# Tuning an antibody Fv against mini-ribonuclease 3

The starting design was an antibody Fv that sat across a mostly helical face of mini-ribonuclease 3 from Synechococcales. All structures and binding outcomes here were computed rather than measured.

Target sequence: MLLPKGCQPGPAQLAWLGDAVWELHQRRGLVAHEGTIQELHKRAVALVRAEAQSEALAKLEPLLNAEELDWVRRGRNACGRGPRRGDPSVYGRASGFETMVGWLYLNQPERLQQLFHQLDLG

Starting design: VH: QVQLQQSGPRLVRPSQTLSLTCAISGDSITKNANTLSWIRQSPSRGLEWLGRTVILKRSENEYAVSVKSRITVNPDTSRNQFTLQLNSVTPEDTALYYCARATLLSSGSWKFYWGQGTLVTVSS VL: QSALTQPASVSGSPGQSITISCTGTSSDIGGSSFITWYQQHPDKAPKVLLYYVNRRPSGVSSRFSGSKSGNTASLTISGLQAEDQADYHCSSGSSTTGLVFGGGTKLTVL

The two are predicted to dock like this:
């Protein structure tokens, strides 16, 4: 579903949406695995934390086009300082990744699935 | 062992089209996600990225702004190669041309390959 | 007119550590995650030493390390060896222009 012209969300809203889209993708991949719900949740948390998102971005970045890289930049720049503990650049990269994911989900969902497929092969 | 072997003319006259081929042996360019690029090097401008094609399900191309109106990068998956065409060359296009490949491995790491280089002179 | 600024030359003695800088704009370095370092020996193609700031491809020595602070990326070579004498280049995946390179740095091992 495309938004009306002039109503496009900003980087913060896109990252917020992208967080949910990424988690859905990871849970969809885990749903058929054996284990208790608590075990599946622990695995999902590991795949959606900022470090894992930064790693996912590192894997995809050479495949990204200029528009996708621009959304990553916008999402990173909108992230402020991040948590006082941990590496601020990791949280910036994770925010950039989620922004791009949110944007692709709304505007180019087939492209998003191609990129997700590359991550799932690894 | 994966190798990139370049071929093409070493002398091209001004206003003609420069065409170079990069043939890849030892691996298929459709097996993994690949970025296939052309980069040139000259004393006056150093290393300069010209453009790339990314092969996933379909190819997608990106070109440097400075050559965008004159360049085409074409994959040929049936021959496991890709080409550079640079139209309307001038002496300023004289450079050492490299093809390069970046491949995403199943481990999640990237592996990089370079051709041997082709020195192309554009002169009357 | 390289988009990224590197020192033209650096030198060091065997066993020392040296650092080569690569400085750009906030859009080219500060805001970019895809910083790549290349080693180039005379008459040879460049070889990727580091990508994504500090990741080493298989077969690259752990003596090579990378970092980024503000608008400056850095390559550090520890335990200098004679074979490290080469040209070193940096590049950034710019959000507006694709890949941009530094002017290169000639490393001399004394």
């Amino acid at each position: 579903m495309l938004l009306p012209k002039g109503c496009q969300p900003g980087p913060a809203q896109l990252a917020w949406l992208g967080d949910a889209v990424w988690e859905l993708h990871q849970r969809r991949g885990l749903v058929a695995h054996e284990g208790t719900i608590q075990e599946l949740h622990k695995r999902a948390v590991a795949l959606v934390r900022a470090e894992a998102q930064s790693e996912a971005l590192a894997k995809l970045e050479p495949l990204l086009n200029a528009e996708e890289l621009d959304w990553v930049r916008r999402g990173r720049n909108a992230c402020g300082r991040g948590p006082r503990r941990g590496d601020p650049s990791v949280y910036g990269r994770a925010s950039g990744f989620e922004t791009m994911v949110g944007w692709l989900y709304l505007n180019q969902p087939e492209r998003l699935q191609q990129l997700f497929h590359q991550l799932d092969l690894g | 062992q994966v190798q990139l072997q370049q071929s093409g003319p070493r002398l091209v006259r001004p206003s003609q089209t420069l065409s170079l081929t990069c043939a890849i042996s030892g691996d298929s360019i459709t097996k993994n996600a690949n970025t296939l690029s052309w980069i040139r090097q000259s004393p006056s401008r150093g290393l300069e990225w010209l453009g790339r094609t990314v092969i996933l399900k379909r190819s997608e191309n990106e070109y440097a702004v400075s050559v965008k109106s004159r360049i085409t990068v074409n994959p040929d998956t049936s021959r496991n190669q890709f080409t550079l065409q640079l139209n309307s060359v001038t002496p300023e296009d004289t450079a050492l041309y490299y093809c390069a490949r970046a491949t995403l491995l199943s481990s999640g790491s990237w592996k990089f390959y370079w051709g041997q280089g082709t020195l192309v002179t554009v002169s009357s | 007119q390289s988009a990224l600024t590197q020192p033209a030359s650096v030198s060091g003695s065997p066993g020392q550590s040296i650092t080569i800088s690569c400085t750009g704009t906030s859009s080219d370095i500060g805001g970019s995650s895809f910083i790549t370092w290349y080693q180039q020996h005379p008459d040879k193609a460049p070889k990727v030493l580091l990508y994504y700031v500090n990741r080493r491809p298989s077969g690259v020595s752990s003596r090579f390390s990378g970092s980024k602070s503000g608008n400056t990326a850095s390559l550090t070579i520890s335990g200098l060896q004679a074979e490290d004498q080469a040209d070193y280049h940096c590049s950034s995946g710019s959000s507006t222009t694709g890949l941009v390179f530094g002017g290169g740095t000639k490393l001399t091992v004394l």

The prefixes H: and L: mark the binder's heavy and light chains, each numbered sequentially; target residues have no prefix.

The heavy chain gathered around Pro62 and Leu63, with H:Trp110 lying against both and H:Arg52 hydrogen-bonding to the nearby backbone. The light chain covered Glu61 with L:Phe34 and reached out to Glu55, Arg76 and Arg93. Each trial was compared with the parent sequence, the best design up to that point.

## The light chain around Glu61 and Arg93

The first trial combined H:Glu60 to Pro, L:Ser33 to Asp and L:Phe34 to Arg. In CDR-H2, H:Glu60 had hydrogen-bonded to Asn65 and formed a salt bridge with Arg111. In CDR-L1, L:Ser33 had rested against Arg93, and L:Phe34 against Glu61 and Pro62. For this variant, we'd expect stronger binding than the starting design's, and all three changes were carried forward.

L:Asp33 formed salt bridges with Arg76 and Arg93, L:Arg34 formed one with Glu61, and H:Pro60 only grazed Asn65. Elsewhere, some contacts lapsed while H:Arg58 paired with Glu110. Matching charges probably helped, though this trial could not apportion the credit.

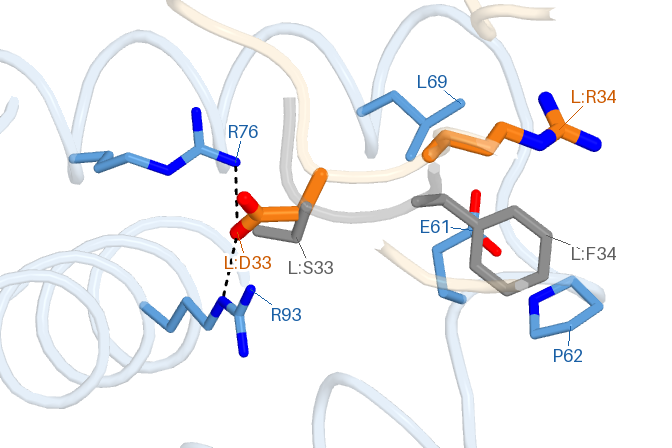
L:Phe34 to Arg and L:Ser33 to Asp, with old side chains in gray, new ones in orange, and target residues including Glu61, Arg76 and Arg93 in blue. Here and below, any dashes link polar atoms that lie close in one sampled model; the discussion ignores those that don't recur across predictions.

In CDR-L2, L:Tyr52 to Asn replaced a ring that lay against Ala58, Glu61 and Arg93. With this change, binding was expected to decrease relative to the parent sequence. No reliable pose emerged, but a short amide probably could not cover the same surface.

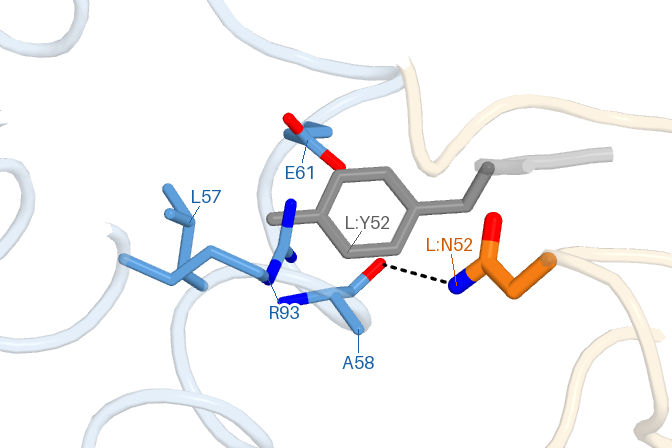
L:Tyr52 to Asn, beside Ala58, Glu61 and Arg93.

Next door, L:Val53 to Asp changed a residue that only brushed Arg93. The variant was predicted to leave the binder far less able to bind the target, and its placement was uncertain. So slight a contact does not explain this; perhaps the valine supported the loop's shape.

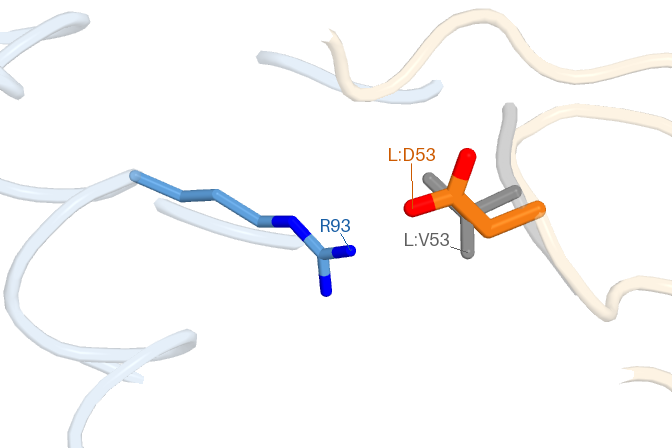
L:Val53 to Asp, near Arg93.

## Around Leu63 and Asp70

One trial joined H:Leu104 to Ala, H:Trp110 to Glu and L:Ser95 to Lys. In CDR-H3, H:Leu104 had grazed Lys59, while H:Trp110 had hydrogen-bonded to the Lys59 backbone and covered Pro62 and Leu63. L:Ser95, in CDR-L3, had touched Asp70. The prediction for the trio: likely a far poorer binder than the parent sequence. There was no dependable pose. Losing the tryptophan's broad ring was a plausible cause, but any of the changes could have contributed.

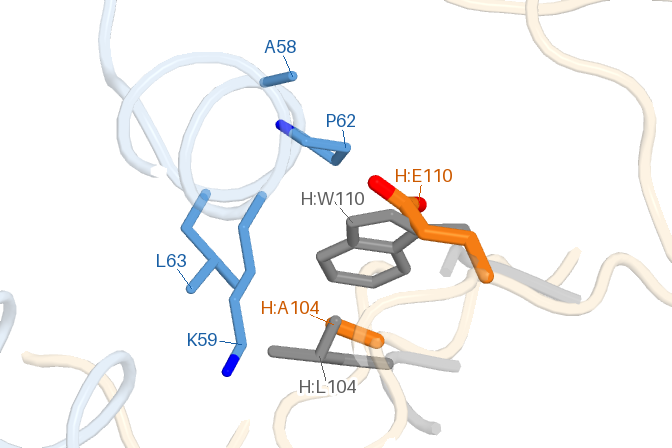
H:Trp110 to Glu and H:Leu104 to Ala, laid onto the parent's pose near Lys59, Pro62 and Leu63.

In CDR-H1, H:Ala33 to Phe enlarged a side chain nestled against Leu63. With phenylalanine swapped in, the Fv ended up a much weaker binder in the prediction. It could not be placed confidently, and a space that suited a methyl group may have been too tight for a ring.

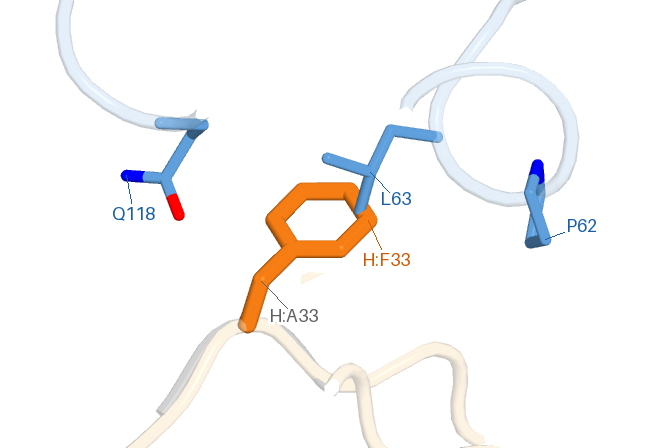
H:Ala33 to Phe, laid onto the parent's pose beside Pro62, Leu63 and Gln118.

H:Leu104 to Glu put an acid where leucine had lightly touched Lys59. For this variant, we'd expect far weaker binding than the parent sequence's. No trustworthy pose resulted. Despite the nearby lysine, a charge may have been costly so close to the nonpolar Leu63.

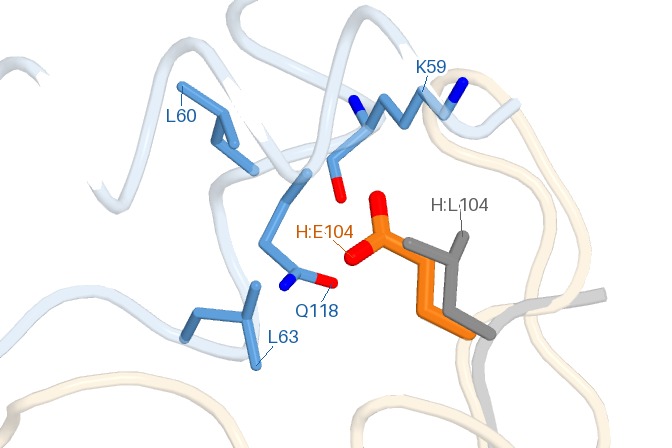
H:Leu104 to Glu, laid onto the parent's pose near Lys59, Leu63 and Gln118.

L:Ser95 to Phe replaced the small residue resting on Asp70. Once this change was made, binding was expected to fall far below that of the parent sequence. The pose was unresolved, but the ring probably needed more room than the target's helix allowed.

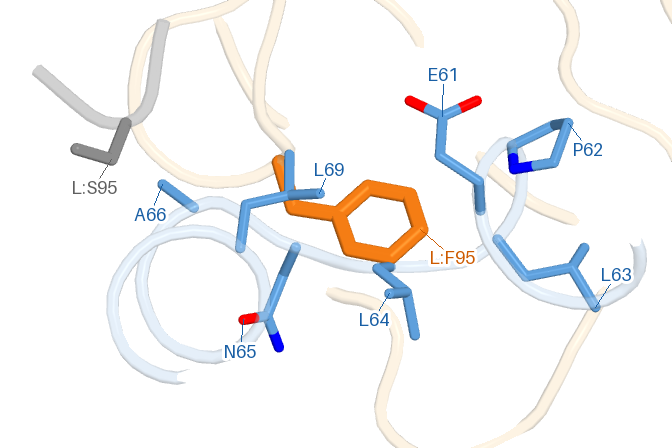
L:Ser95 to Phe, laid onto the parent's pose near Asn65, Ala66 and Leu69.

In CDR-H2, H:Leu56 to Asn altered a side chain lying against Leu63, Gln114 and Gln118. This variant was predicted to be much less able to bind the target. It gave no convincing pose. The two residues are similar in size, so the loss of nonpolar surface was the likelier cause.

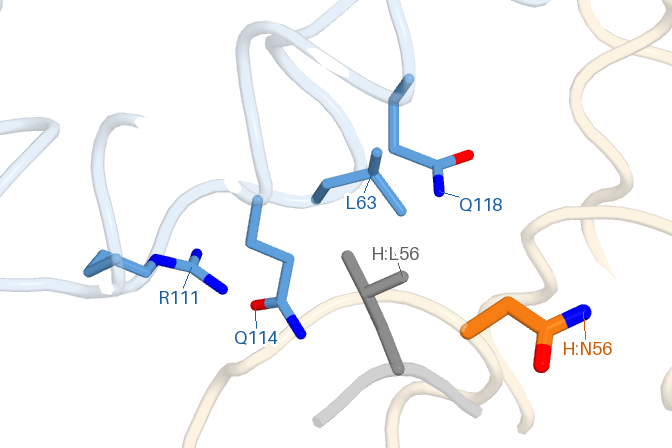
H:Leu56 to Asn, laid onto the parent's pose among Leu63, Gln114 and Gln118.

## CDR-L1 and CDR-H2, from Glu61 to Arg111

L:Arg34 to His replaced the residue that paired with Glu61 and leaned on Leu69. The forecast for histidine: likely a far poorer binder than the parent sequence. Its contacts could not be established, but histidine is shorter and mostly neutral, and presumably could not sustain the salt bridge.

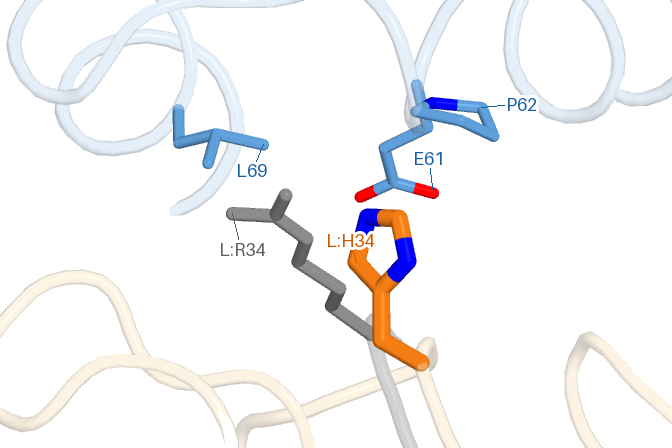
L:Arg34 to His, beside Glu61, Pro62 and Leu69.

H:Arg58 to Gly removed a side chain that lay against Glu110 and Arg111. The arginine had formed a salt bridge with the former and, through its backbone, a hydrogen bond with the latter. With glycine swapped in, the Fv came out a far stronger predicted binder and became the parent sequence.

H:Gly58 merely skimmed Gln114, and H:Leu56 lost its contact with that residue, so the contacts do not explain the gain. Glycine may have relaxed the loop or removed repulsion near Arg111.

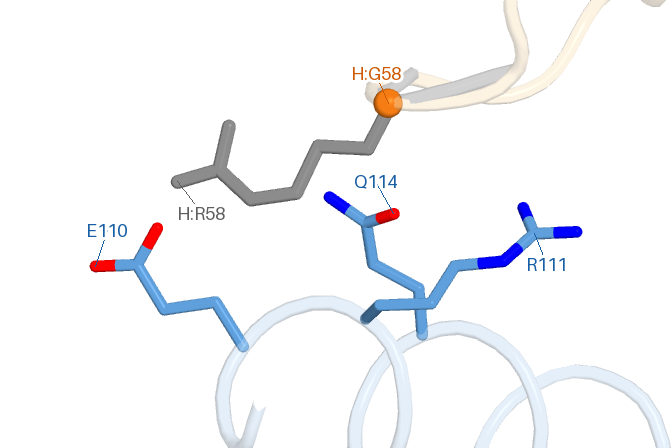
H:Arg58 to Gly, near Glu110, Arg111 and Gln114.

L:Arg34 to Phe restored the starting residue. Besides its salt bridge and its contact with Leu69, the arginine by now hydrogen-bonded to the backbones of Glu61 and Leu64. For this variant, we'd expect weaker binding than the parent sequence's. The ring settled against Glu61 and Pro62 without those polar bonds. This isolated a benefit of arginine, while the ring's packing may explain why phenylalanine seemed to cost less than histidine.

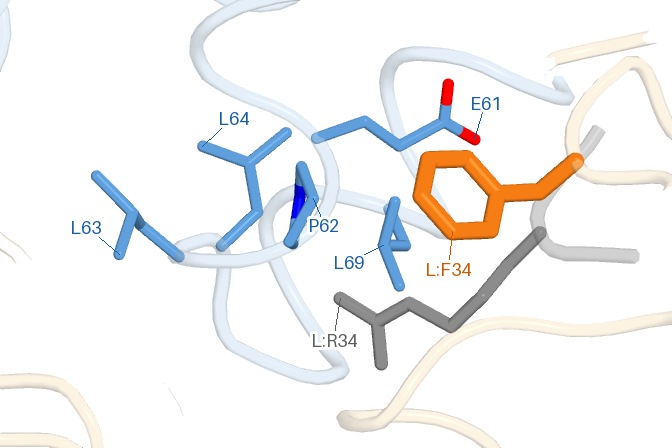
L:Arg34 to Phe, beside Glu61, Pro62, Leu64 and Leu69.

In CDR-H2, H:Arg52 to Glu reversed the charge of a residue that hydrogen-bonded to the backbones of Pro62 and Leu64. Binding was expected to decrease sharply relative to the parent sequence. The Fv adopted a different pose, with H:Glu52 pairing with Arg43. Glutamate cannot donate hydrogen bonds to backbone carbonyls, so the original pose had probably lost an anchor.

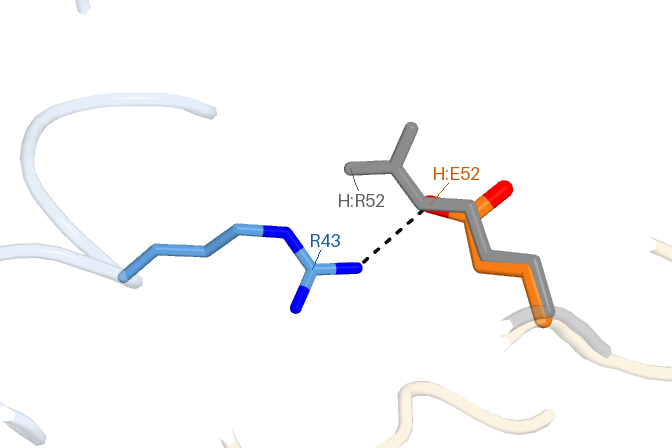
H:Arg52 to Glu near Arg43, with the parent binder laid onto the variant's pose.

## CDR-H3 and CDR-L3, from Lys59 to Asp70

H:Leu104 to Met changed a residue then in glancing contact with Lys59 and Gln118. The variant was predicted to leave the binder better able to bind the target, and it was carried forward. Methionine kept both light contacts and also brushed Leu63. Its flexible, uncharged chain may have suited this edge where glutamate did not, though such faint contacts explain little.

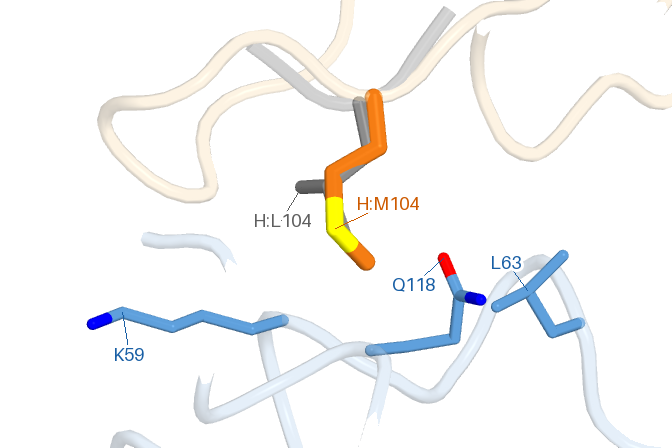
H:Leu104 to Met, near Lys59, Leu63 and Gln118.

L:Ser95 to Asn modestly enlarged a residue now tucked against Ala66, Leu69 and Asp70. The prediction for asparagine: likely a poorer binder than the parent sequence. It only skimmed Ala66, Asp70 and Arg73, and L:Arg34 lost its hydrogen bonds to the target's backbone. As with phenylalanine here, extra bulk seemed to prevent a close fit.

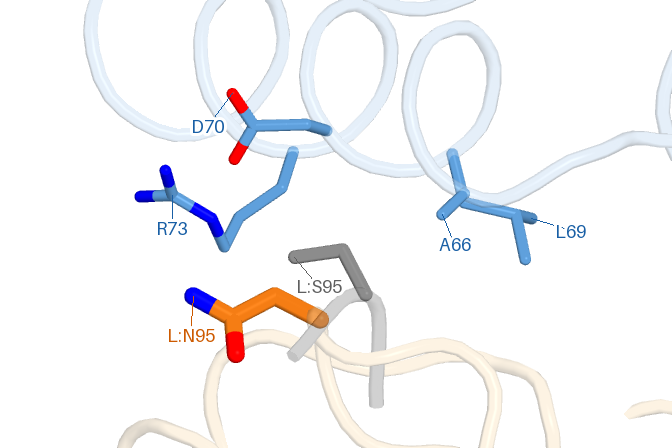
L:Ser95 to Asn, beside Ala66, Leu69, Asp70 and Arg73.

H:Trp110 to Asp removed the ring that covered Pro62 and Leu63 and bonded to the Lys59 backbone. With aspartate swapped in, the modelled Fv ended up a far weaker binder. H:Asp110 formed a salt bridge with Lys59, other heavy-chain contacts appeared, and L:Arg34 again lost its bonds to the target's backbone. The new charge pair apparently could not replace the ring's packing and hydrogen bond.

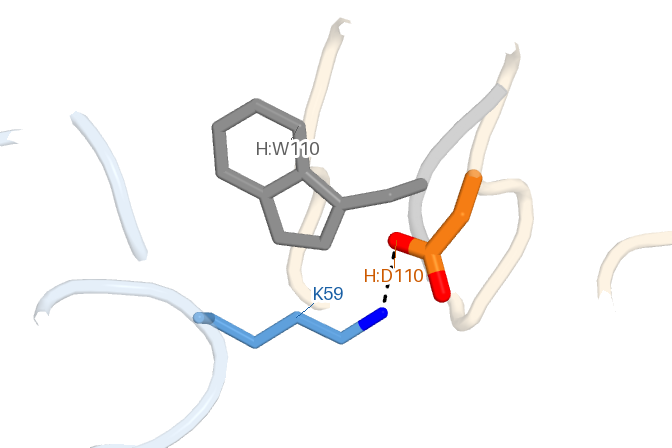
H:Trp110 to Asp near Lys59, with the parent binder laid onto the variant's pose.

## The whole interface

The best design carried H:Arg58 to Gly, H:Glu60 to Pro, H:Leu104 to Met, L:Ser33 to Asp and L:Phe34 to Arg. It was predicted to bind far better than the starting design, with a confidently modelled interface.

Its sequence: VH: QVQLQQSGPRLVRPSQTLSLTCAISGDSITKNANTLSWIRQSPSRGLEWLGRTVILKGSPNEYAVSVKSRITVNPDTSRNQFTLQLNSVTPEDTALYYCARATMLSSGSWKFYWGQGTLVTVSS VL: QSALTQPASVSGSPGQSITISCTGTSSDIGGSDRITWYQQHPDKAPKVLLYYVNRRPSGVSSRFSGSKSGNTASLTISGLQAEDQADYHCSSGSSTTGLVFGGGTKLTVL

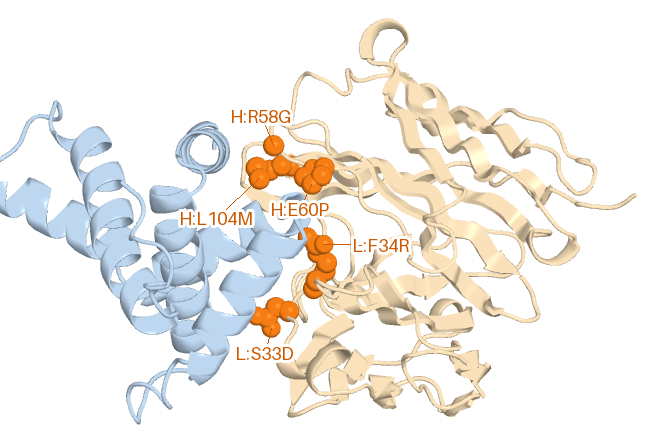
The whole final complex, with the target in pale blue, the binder in pale orange, and side chains that differ from the start as orange spheres.

The predictions favored a binder centered on the target's stretch from Lys59 to Leu64: tryptophan at H:110 to cover Pro62 and Leu63, arginine at H:52 to bond to the backbone, and arginine at L:34 to pair with Glu61. Around that core, they preferred nonpolar side chains at H:56, H:104 and L:53, tyrosine's ring at L:52, and glycine at H:58. Aspartate at L:33 complemented Arg76 and Arg93, although neither it nor H:Pro60 was tested alone.

They also favored keeping H:33 and L:95 small, and avoiding acids at H:52, H:104, H:110 and L:53, even where a positive target residue lay close by.